The target is a winged helix-turn-helix DNA-binding protein from Halobacteria.

Target sequence: MSIRNQQSMGFDRKEIDDKILDVLTEGRNVPSNIADELDVTRQYVQQRLQLLEAADYVQNIGRGVYELIEDPREEETHNEE

Starting antibody Fv, with heavy chain (HC) and light chain (LC) each numbered sequentially: VH: QVQLQESGPGLVKPSETLSLTCTVSGFPVSSYGNHWVRQAPGKGLEWLGVIYDDDVPYYNTPFTSRLTISVDTSKNQFSLKLSSVTAADTAVYYCARDDHIAFDHWGQGTLVTVSS VL: EIVLTQSPDFQSVTPKEKVTITCRASQSVGKHLHWYQQKPDQSPKLLIKHASTLESGIPSRFSGSGSGTDFTLTINSLEAEDAATYYCQQTDSNNLTFGQGTKLEIK

In silico complex, binder last:
């Protein structure tokens, strides 16, 4: 099992991750803009984006631009139904 | 009752490794950014680095070859090792937490003297 | 590397006066600029975050303003316990930096 599959199955999502996912739901974005929008440090946003990328929820598509691949909250919604 | 407390030897010989531990209480190290800052006598504040609970540190650029920051979530501690010290590394060393915005709590600081 | 330059380096002030300290960044840091107070032989203490947000428990005589590259810390009516060194800090980059400090003394 790849490290990506293990990360996505057991990813421990923090409150800030939901806010980052909300921003990326509206389109691809960069860490500095996300940090500005969420009023947190760039260090924190970058740390969370790296973890979200390792779990295959987001992707750096080049030059530090991130886009949403899969929203883990949609998986939770299906399971609750 | 949030507290951070630095501990470690106050005297280090040149060329050796400076080693400090920050013990925190009132919050888990896993919830905040865990920083080290130093202040040479009579000088300003110098940021050294940060570590989060994913055990991935971020260092101030001049220190990347000499600095190691690590975290032990089971002990609620994080640590600093600075190798190959000289007299220029004599300073008060602070640990601090960030609330994801700014450094809202600091330890009391511990003086480390590098004797020539 | 974002350099923060404070002005003045030192100021001797009379109680009740208004004090203004500036911090100029070498490039825009948006509003990711914070102010700390350090009294002699003490740890730094957070005063203001995000340029203008007063930290809980800090007296209302302290205020901050600015964005981008030019920031100001203001003490509207100086009290004796405000004798300290004041530092600005930016968190806009991954390489955090502090200003060189501004020391205030009471006449």
């Amino acid at each position: 099992m790849s490290i990506r599959n293990q990360q996505s199955m057991g990813f421990d999502r923090k409150e800030i991750d939901d806010k980052i996912l909300d921003v990326l739901t509206e389109g691809r974005n960069v860490p500095s803009n996300i940090a500005d929008e969420l009023d947190v440090t760039r260090q924190y946003v970058q740390q969370r984006l790296q973890l979200l990328e390792a779990a295959d929820y987001v992707q750096n598509i080049g030059r530090g631009v991130y886009e949403l691949i899969e929203d883990p909250r949609e998986e939770e919604t299906h399971n609750e139904e | 009752q949030v507290q951070l407390q630095e501990s470690g030897p106050g005297l280090v010989k040149p060329s050796e490794t400076l080693s400090l531990t920050c013990t925190v209480s009132g919050f888990p190290v896993s919830s905040y950014g865990n920083h080290w800052v130093r202040q040479a006598p009579g000088k300003g504040l110098e940021w050294l680095g940060v570590i989060y609970d994913d055990d991935v540190p971020y260092y101030n650029t001049p220190f990347t070859s000499r600095l190691t920051i690590s975290v032990d979530t089971s002990k609620n501690q994080f640590s600093l090792k600075l190798s190959s010290v000289t007299a220029a590394d004599t300073a008060v060393y602070y640990c601090a937490r960030d609330d994801h915005i700014a450094f809202d709590h600091w330890g009391q600081g511990t003086l480390v003297t590098v004797s020539s | 590397e974002i350099v923060l330059t404070q002005s003045p380096d030192f100021q001797s002030v009379t109680p009740k006066e208004k004090v203004t300290i500036t911090c100029r960044a070498s490039q825009s840091v948006g509003k990711h600029l914070h102010w700390y107070q350090q009294k002699p032989d003490q740890s730094p203490k957070l005063l203001i975050k995000h340029a203008s947000t007063l930290e809980s428990g800090i007296p209302s005589r302290f205020s901050g303003s600015g964005s981008g590259t030019d920031f100001t810390l203001t003490i509207n009516s100086l009290e004796a316990e405000d004798a300290a060194t004041y530092y600005c800090q930016q968190t806009d980059s991954n390489n955090l930096t502090f200003g060189q400090g501004t020391k205030l003394e009471i006449k």

All structures and outcomes here are computed predictions, plausible but untested by experiment.

## LC Asn94 to Tyr

Is predicted binding enhanced by changing LC Asn94 to Tyr? No, it is greatly diminished. In CDR-L3, Asn94 lies against target Gln43 and hydrogen-bonds with both it and Gln46. The mutant cannot be placed reliably on the target, perhaps because a bulky ring does not fit where a small amide meets the helix.

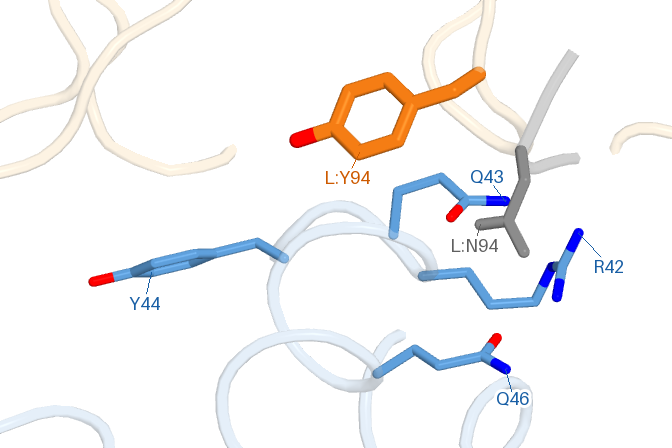
LC Asn94 to Tyr, with the old side chain in gray, the new one in orange, and target Arg42, Gln43, Tyr44 and Gln46 in blue. In every panel, a dashed line is a polar contact in that particular model; the discussion ignores those that don't recur across predictions.

## HC Ser30 to Asn

Does HC Ser30 to Asn confer improved recognition of the target? No, predicted recognition worsens. Ser30, in CDR-H1, hydrogen-bonds to target Lys14 through its backbone. Asparagine could in principle do the same, and the mutant's binding mode is uncertain, so the contacts do not explain the loss.

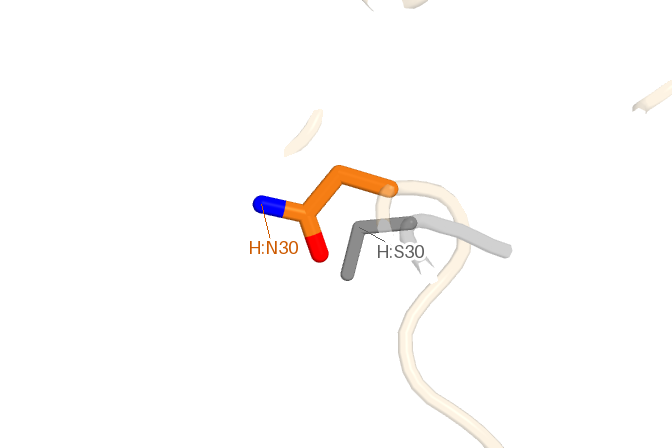
HC Ser30 to Asn, with no target residue near enough to be drawn.

## HC Asp53 to Glu

Does the HC Asp53 to Glu mutant gain or lose affinity? It is predicted to gain affinity, and becomes the running best. Asp53, in CDR-H2, forms a salt bridge with target Lys14. Glutamate keeps that bridge and adds one to target Arg48, probably because its extra methylene carries the charge farther. Nearby, HC Tyr52 gains contact with target Gln43, and HC Tyr58 with target Gln46.

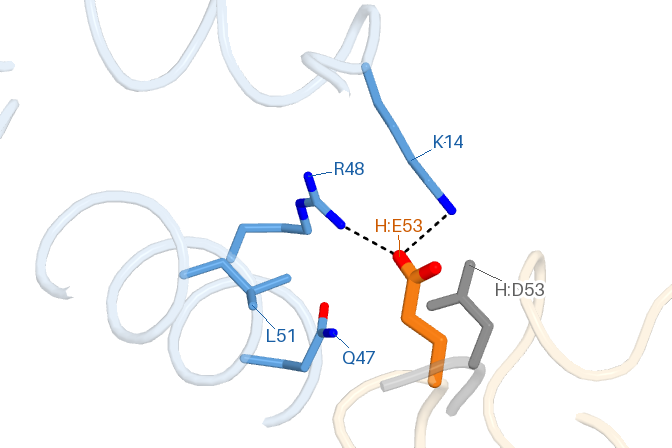
HC Asp53 to Glu, with target Lys14, Gln47, Arg48 and Leu51.

## HC Tyr52 to Leu and LC Leu96 to His

Does pairing HC Tyr52 to Leu with LC Leu96 to His affect binding? It seems to: modelled binding weakens sharply. In the running best, HC Tyr52 in CDR-H2 rests on target Gln43, Tyr44 and Gln47, while LC Leu96 in CDR-L3 also meets Gln43. No dependable complex emerges for the mutant. Losing the ring or adding polarity could each disturb this packing, and the two effects cannot be separated.

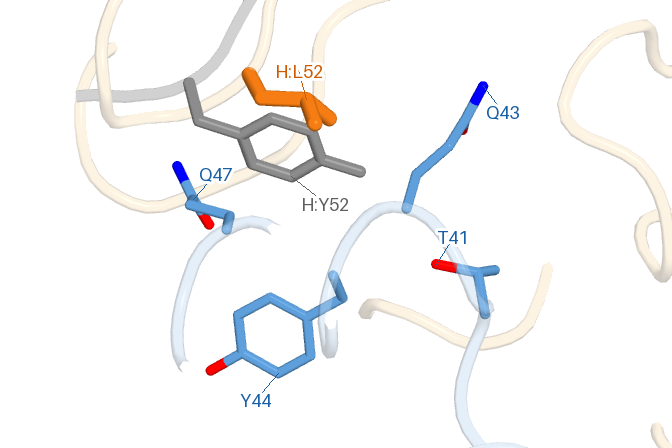
HC Tyr52 to Leu, with target Thr41, Gln43, Tyr44 and Gln47.

## HC Asp54 to Gly

How would HC Asp54 to Gly change engagement with the target? It is expected to weaken engagement greatly. Asp54, in CDR-H2, sits against target Gln47 and Leu51, whereas the mutant's contacts are uncertain. Glycine removes the side chain and frees the backbone, either of which may be costly in this version of the loop.

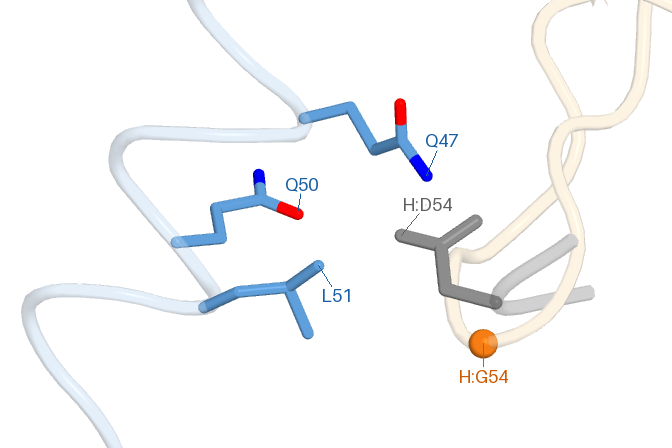
HC Asp54 to Gly, with target Gln47, Gln50 and Leu51.

## LC Asp92 to Gln

Would LC Asp92 to Gln tighten or loosen the grip on the target? Loosen it considerably, the prediction says. Asp92, in CDR-L3, makes a salt bridge and a backbone hydrogen bond with target Arg42, but lies near the like charge of target Asp36. The mutant has no well-defined docking. A neutral amide should ease the repulsion, so the result suggests that attraction to the arginine, or the shorter side chain, matters more.

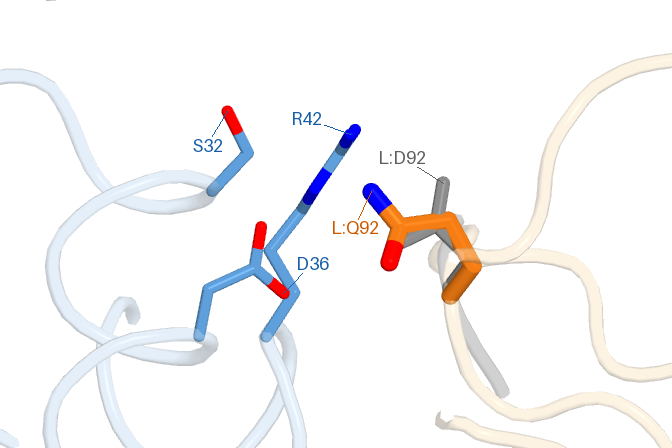
LC Asp92 to Gln, with target Ser32, Asp36 and Arg42.

## LC Thr91 to Leu

Is binding enhanced by LC Thr91 to Leu? No, predicted binding is much diminished. Thr91, in CDR-L3, only grazes target Thr41 and Arg42, and the mutant's position on the target is unresolved. Light contact need not mean spare room, and leucine may crowd the interface or neighboring loops.

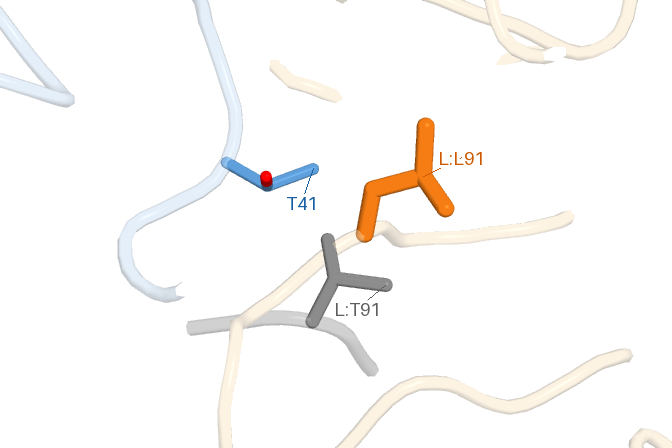
LC Thr91 to Leu, beside target Thr41.

## HC Tyr52 to Glu

Does HC Tyr52 to Glu improve recognition? No, computed recognition worsens severely. The tyrosine covers target Gln43, Tyr44 and Gln47, while glutamate yields no trustworthy arrangement. A flexible, charged side chain probably cannot supply the ring's broad packing surface, and is costly to shield from water.

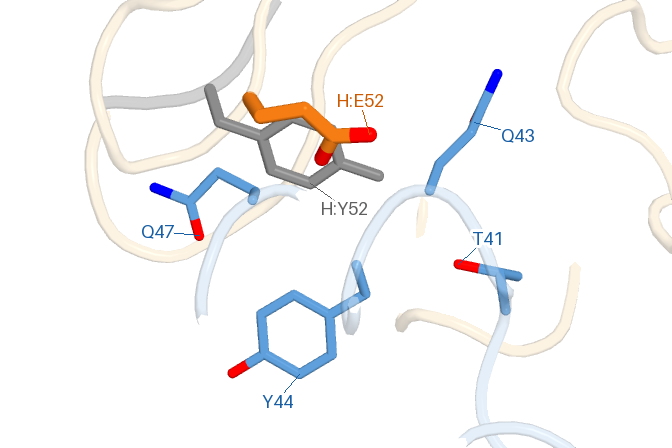
HC Tyr52 to Glu, overlaid on the earlier design's pose, with target Thr41, Gln43, Tyr44 and Gln47.

## HC Ser31 to Tyr

Does the HC Ser31 to Tyr mutant gain or lose affinity? It loses a great deal of predicted affinity. Ser31, in CDR-H1, just brushes target Lys14. The mutant cannot be positioned with confidence, so the cause is unclear, though the ring may be too large for this spot.

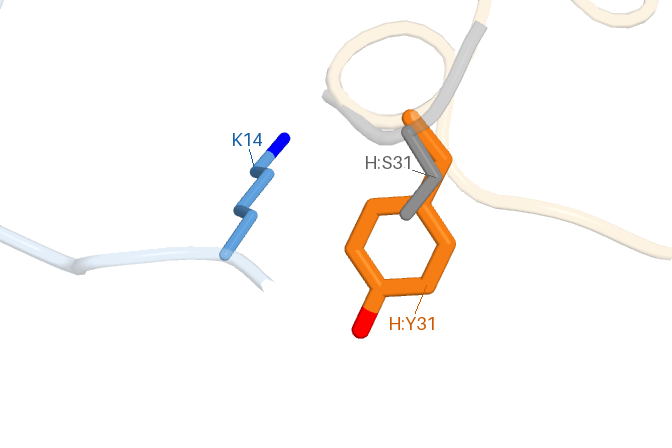
HC Ser31 to Tyr, beside target Lys14.

## HC His100 to Val

Does HC His100 to Val affect how the antibody binds? Apparently so: predicted binding weakens markedly. His100, in CDR-H3, nestles against target Val40 and Tyr44 and forms a backbone-to-backbone hydrogen bond with target Thr41. Valine leaves the complex ill defined. Short and branched close to the backbone, it may be a poor substitute for a flat, polar ring.

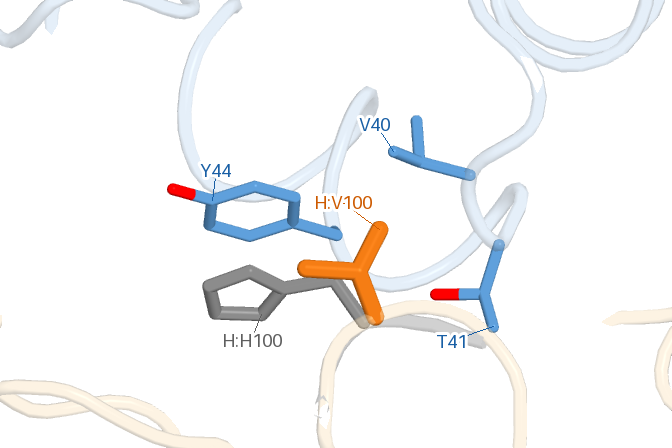
HC His100 to Val, overlaid on the earlier design's pose, with target Val40, Thr41 and Tyr44.

## HC Tyr58 to Phe

How would HC Tyr58 to Phe change engagement? It strengthens modelled engagement, and joins HC Glu53 in the running best. Both rings at this CDR-H2 position lie against target Gln43 and Gln46, so the contacts alone do not account for the gain. The hydroxyl may carry a cost in shedding water that no bond to the target repays.

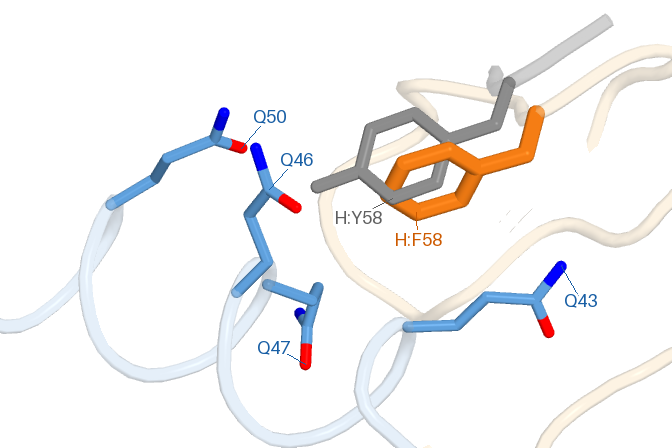
HC Tyr58 to Phe, with target Gln43, Gln46, Gln47 and Gln50.

## HC Tyr52 to Phe

Would HC Tyr52 to Phe tighten or loosen the grip? It is predicted to tighten it, and the replacement is kept. Phenylalanine preserves the packing against target Gln43, Tyr44 and Gln47. Set beside the losses with glutamate and, less conclusively, the double mutant containing leucine, this suggests that the ring does the work and suits the site better without a hydroxyl.

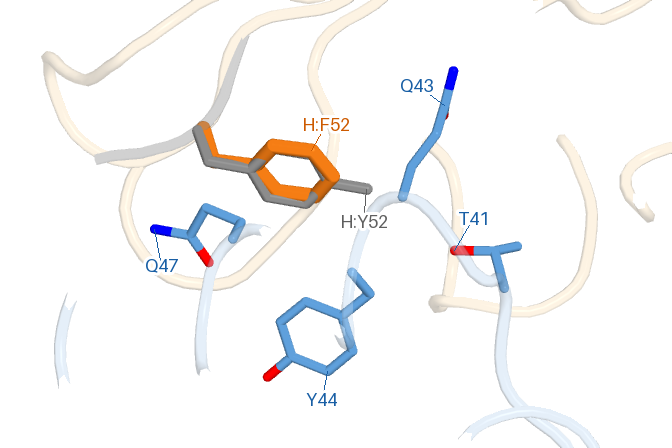
HC Tyr52 to Phe, with target Thr41, Gln43, Tyr44 and Gln47.

## HC His100 to Gly

Is binding enhanced by HC His100 to Gly? No, it is expected to fall steeply. No reliable bound structure emerges. Glycine could still offer the backbone bond to target Thr41, but has nothing to replace histidine's packing against target Val40 and Tyr44, and may make CDR-H3 too mobile.

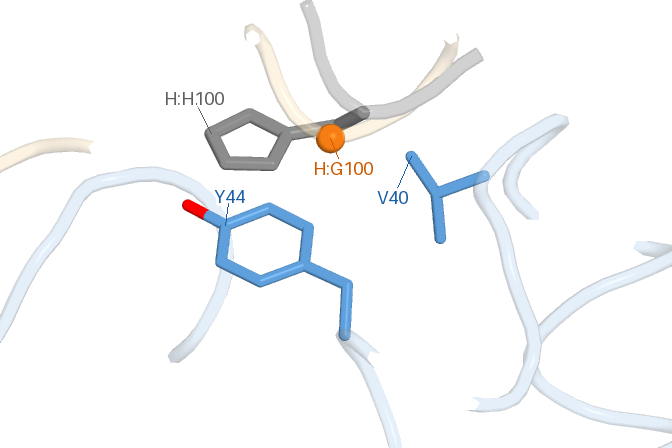
HC His100 to Gly, with target Val40 and Tyr44.

## HC Glu53 to Tyr and LC Asn94 to His

Do HC Glu53 to Tyr and LC Asn94 to His together improve recognition? No, predicted recognition is far worse. HC Glu53 bridges target Lys14 and Arg48, while LC Asn94 touches target Arg42 and Gln43 and hydrogen-bonds to Gln43 and Gln46. The mutant's own contacts are in doubt. Tyrosine cannot form salt bridges and histidine is bulkier than asparagine, so either replacement or both could be responsible.

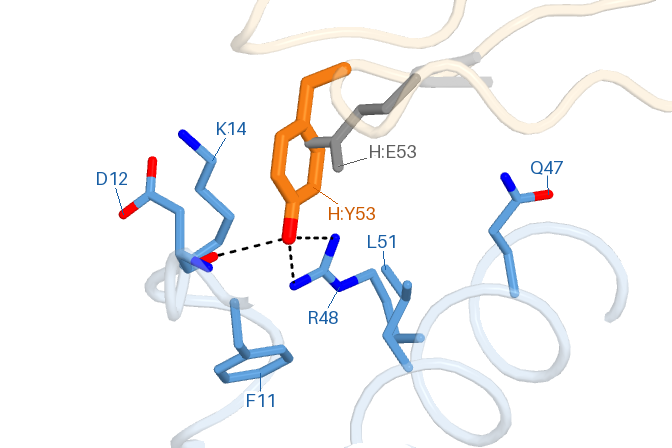
HC Glu53 to Tyr, with target residues including Lys14, Gln47, Arg48 and Leu51.

## HC Asp54 to Gly and LC Lys31 to His

Does combining HC Asp54 to Gly with LC Lys31 to His raise or lower affinity? It raises computed affinity, and both replacements enter the running best. In CDR-L1, the salt bridge from LC Lys31 to target Asp39 gives way to a hydrogen bond from histidine. HC Asp54 has no persistent target contact by this stage, and glycine only skims target Leu51. Meanwhile, HC Glu53 gains a backbone hydrogen bond to target Gln47, and HC Val56 settles against target Gln47 and Gln50.

Glycine may let CDR-H2 fit the helix more closely, yet alone it does badly in the earlier mutant. The difference could lie in LC His31 or in the phenylalanines now at HC 52 and 58, so neither replacement earns the credit by itself.

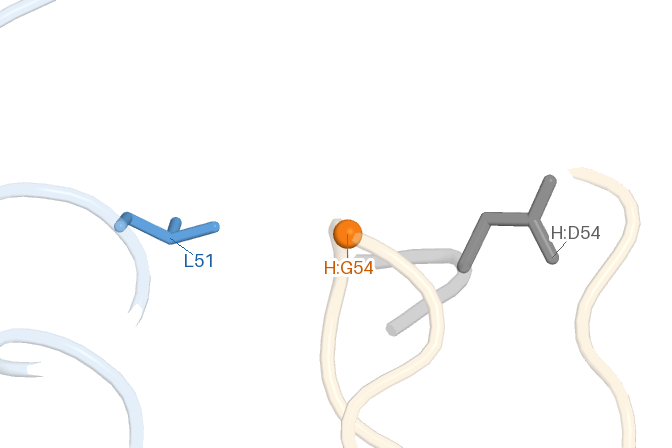
HC Asp54 to Gly, with the old binder overlaid on the new pose, beside target Leu51.

## HC Pro57 to Thr

Does HC Pro57 to Thr affect binding? It seems to: predicted binding improves, and the replacement is kept. Neither residue at this CDR-H2 position makes lasting contact with the target, although LC Asn94 picks up packing against target Arg42. The effect is presumably indirect, perhaps through release of proline's constraint on the backbone.

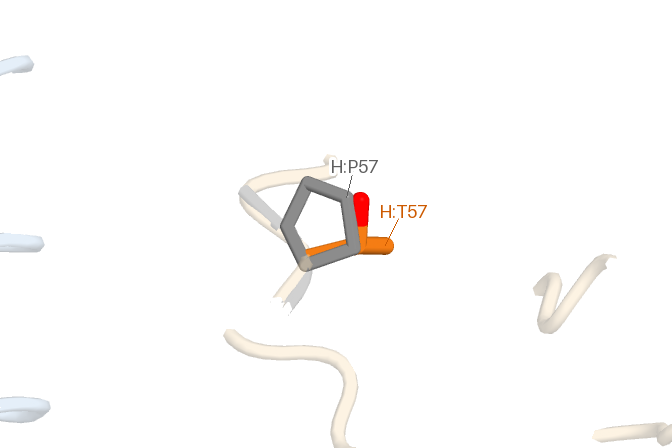
HC Pro57 to Thr, with no target residue near enough to be drawn.

## HC His100 to Leu

How would HC His100 to Leu change engagement? It greatly weakens modelled engagement, so histidine stays. Leucine retains the backbone bond to target Thr41 and the packing against Tyr44, and adds contact with target Val40. LC Asn94 also gains a hydrogen bond to the backbone of target Gln43. These contacts do not explain the loss, but together with the valine and glycine results, it suggests that histidine's flat shape or polarity matters.

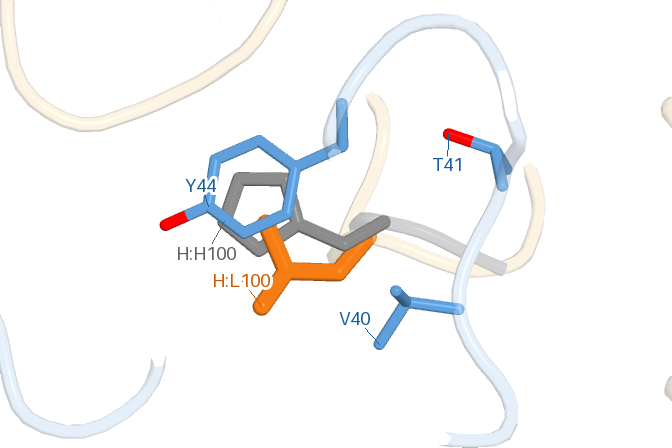
HC His100 to Leu, with target Val40, Thr41 and Tyr44.

## What the target wants

The best design overall carries HC Tyr52 to Phe, Asp53 to Glu, Asp54 to Gly, Pro57 to Thr and Tyr58 to Phe, plus LC Lys31 to His. It is predicted to bind far better than the start, with a confidently modelled interface.

Its sequence: VH: QVQLQESGPGLVKPSETLSLTCTVSGFPVSSYGNHWVRQAPGKGLEWLGVIFEGDVTFYNTPFTSRLTISVDTSKNQFSLKLSSVTAADTAVYYCARDDHIAFDHWGQGTLVTVSS VL: EIVLTQSPDFQSVTPKEKVTITCRASQSVGHHLHWYQQKPDQSPKLLIKHASTLESGIPSRFSGSGSGTDFTLTINSLEAEDAATYYCQQTDSNNLTFGQGTKLEIK

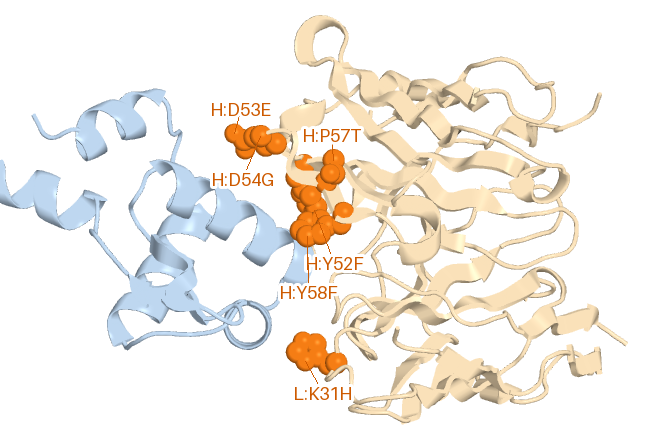
The whole final complex, with the target in pale blue, the binder in pale orange, and side chains that differ from the start as orange spheres.

The predictions favor aromatic rings against the target helix bearing Gln43, Tyr44, Gln46 and Gln47, with phenylalanine preferred to tyrosine at HC 52 and 58. At HC 53 they favor glutamate, an acid long enough to reach both target Lys14 and Arg48. At HC 100 they favor histidine, which lies against target Tyr44 and pairs its backbone with that of Thr41.

On the light chain, they favor keeping LC Asp92 beside target Arg42, the small amide of LC Asn94 at target Gln43, and compact LC Thr91 at target Thr41. LC His32, His50 and Leu96 meet target Asp36, Asp39 and Gln43 respectively, but none is varied alone. Threonine is preferred to proline at HC 57, while HC Gly54 and LC His31 are supported only as a pair, with both phenylalanines present.

The predictions argue against bulky replacements at HC 31, LC 91 and LC 94, asparagine at HC 30, glutamate at HC 52, glutamine at LC 92, and glycine or aliphatic side chains at HC 100, even when the contacts appear to survive.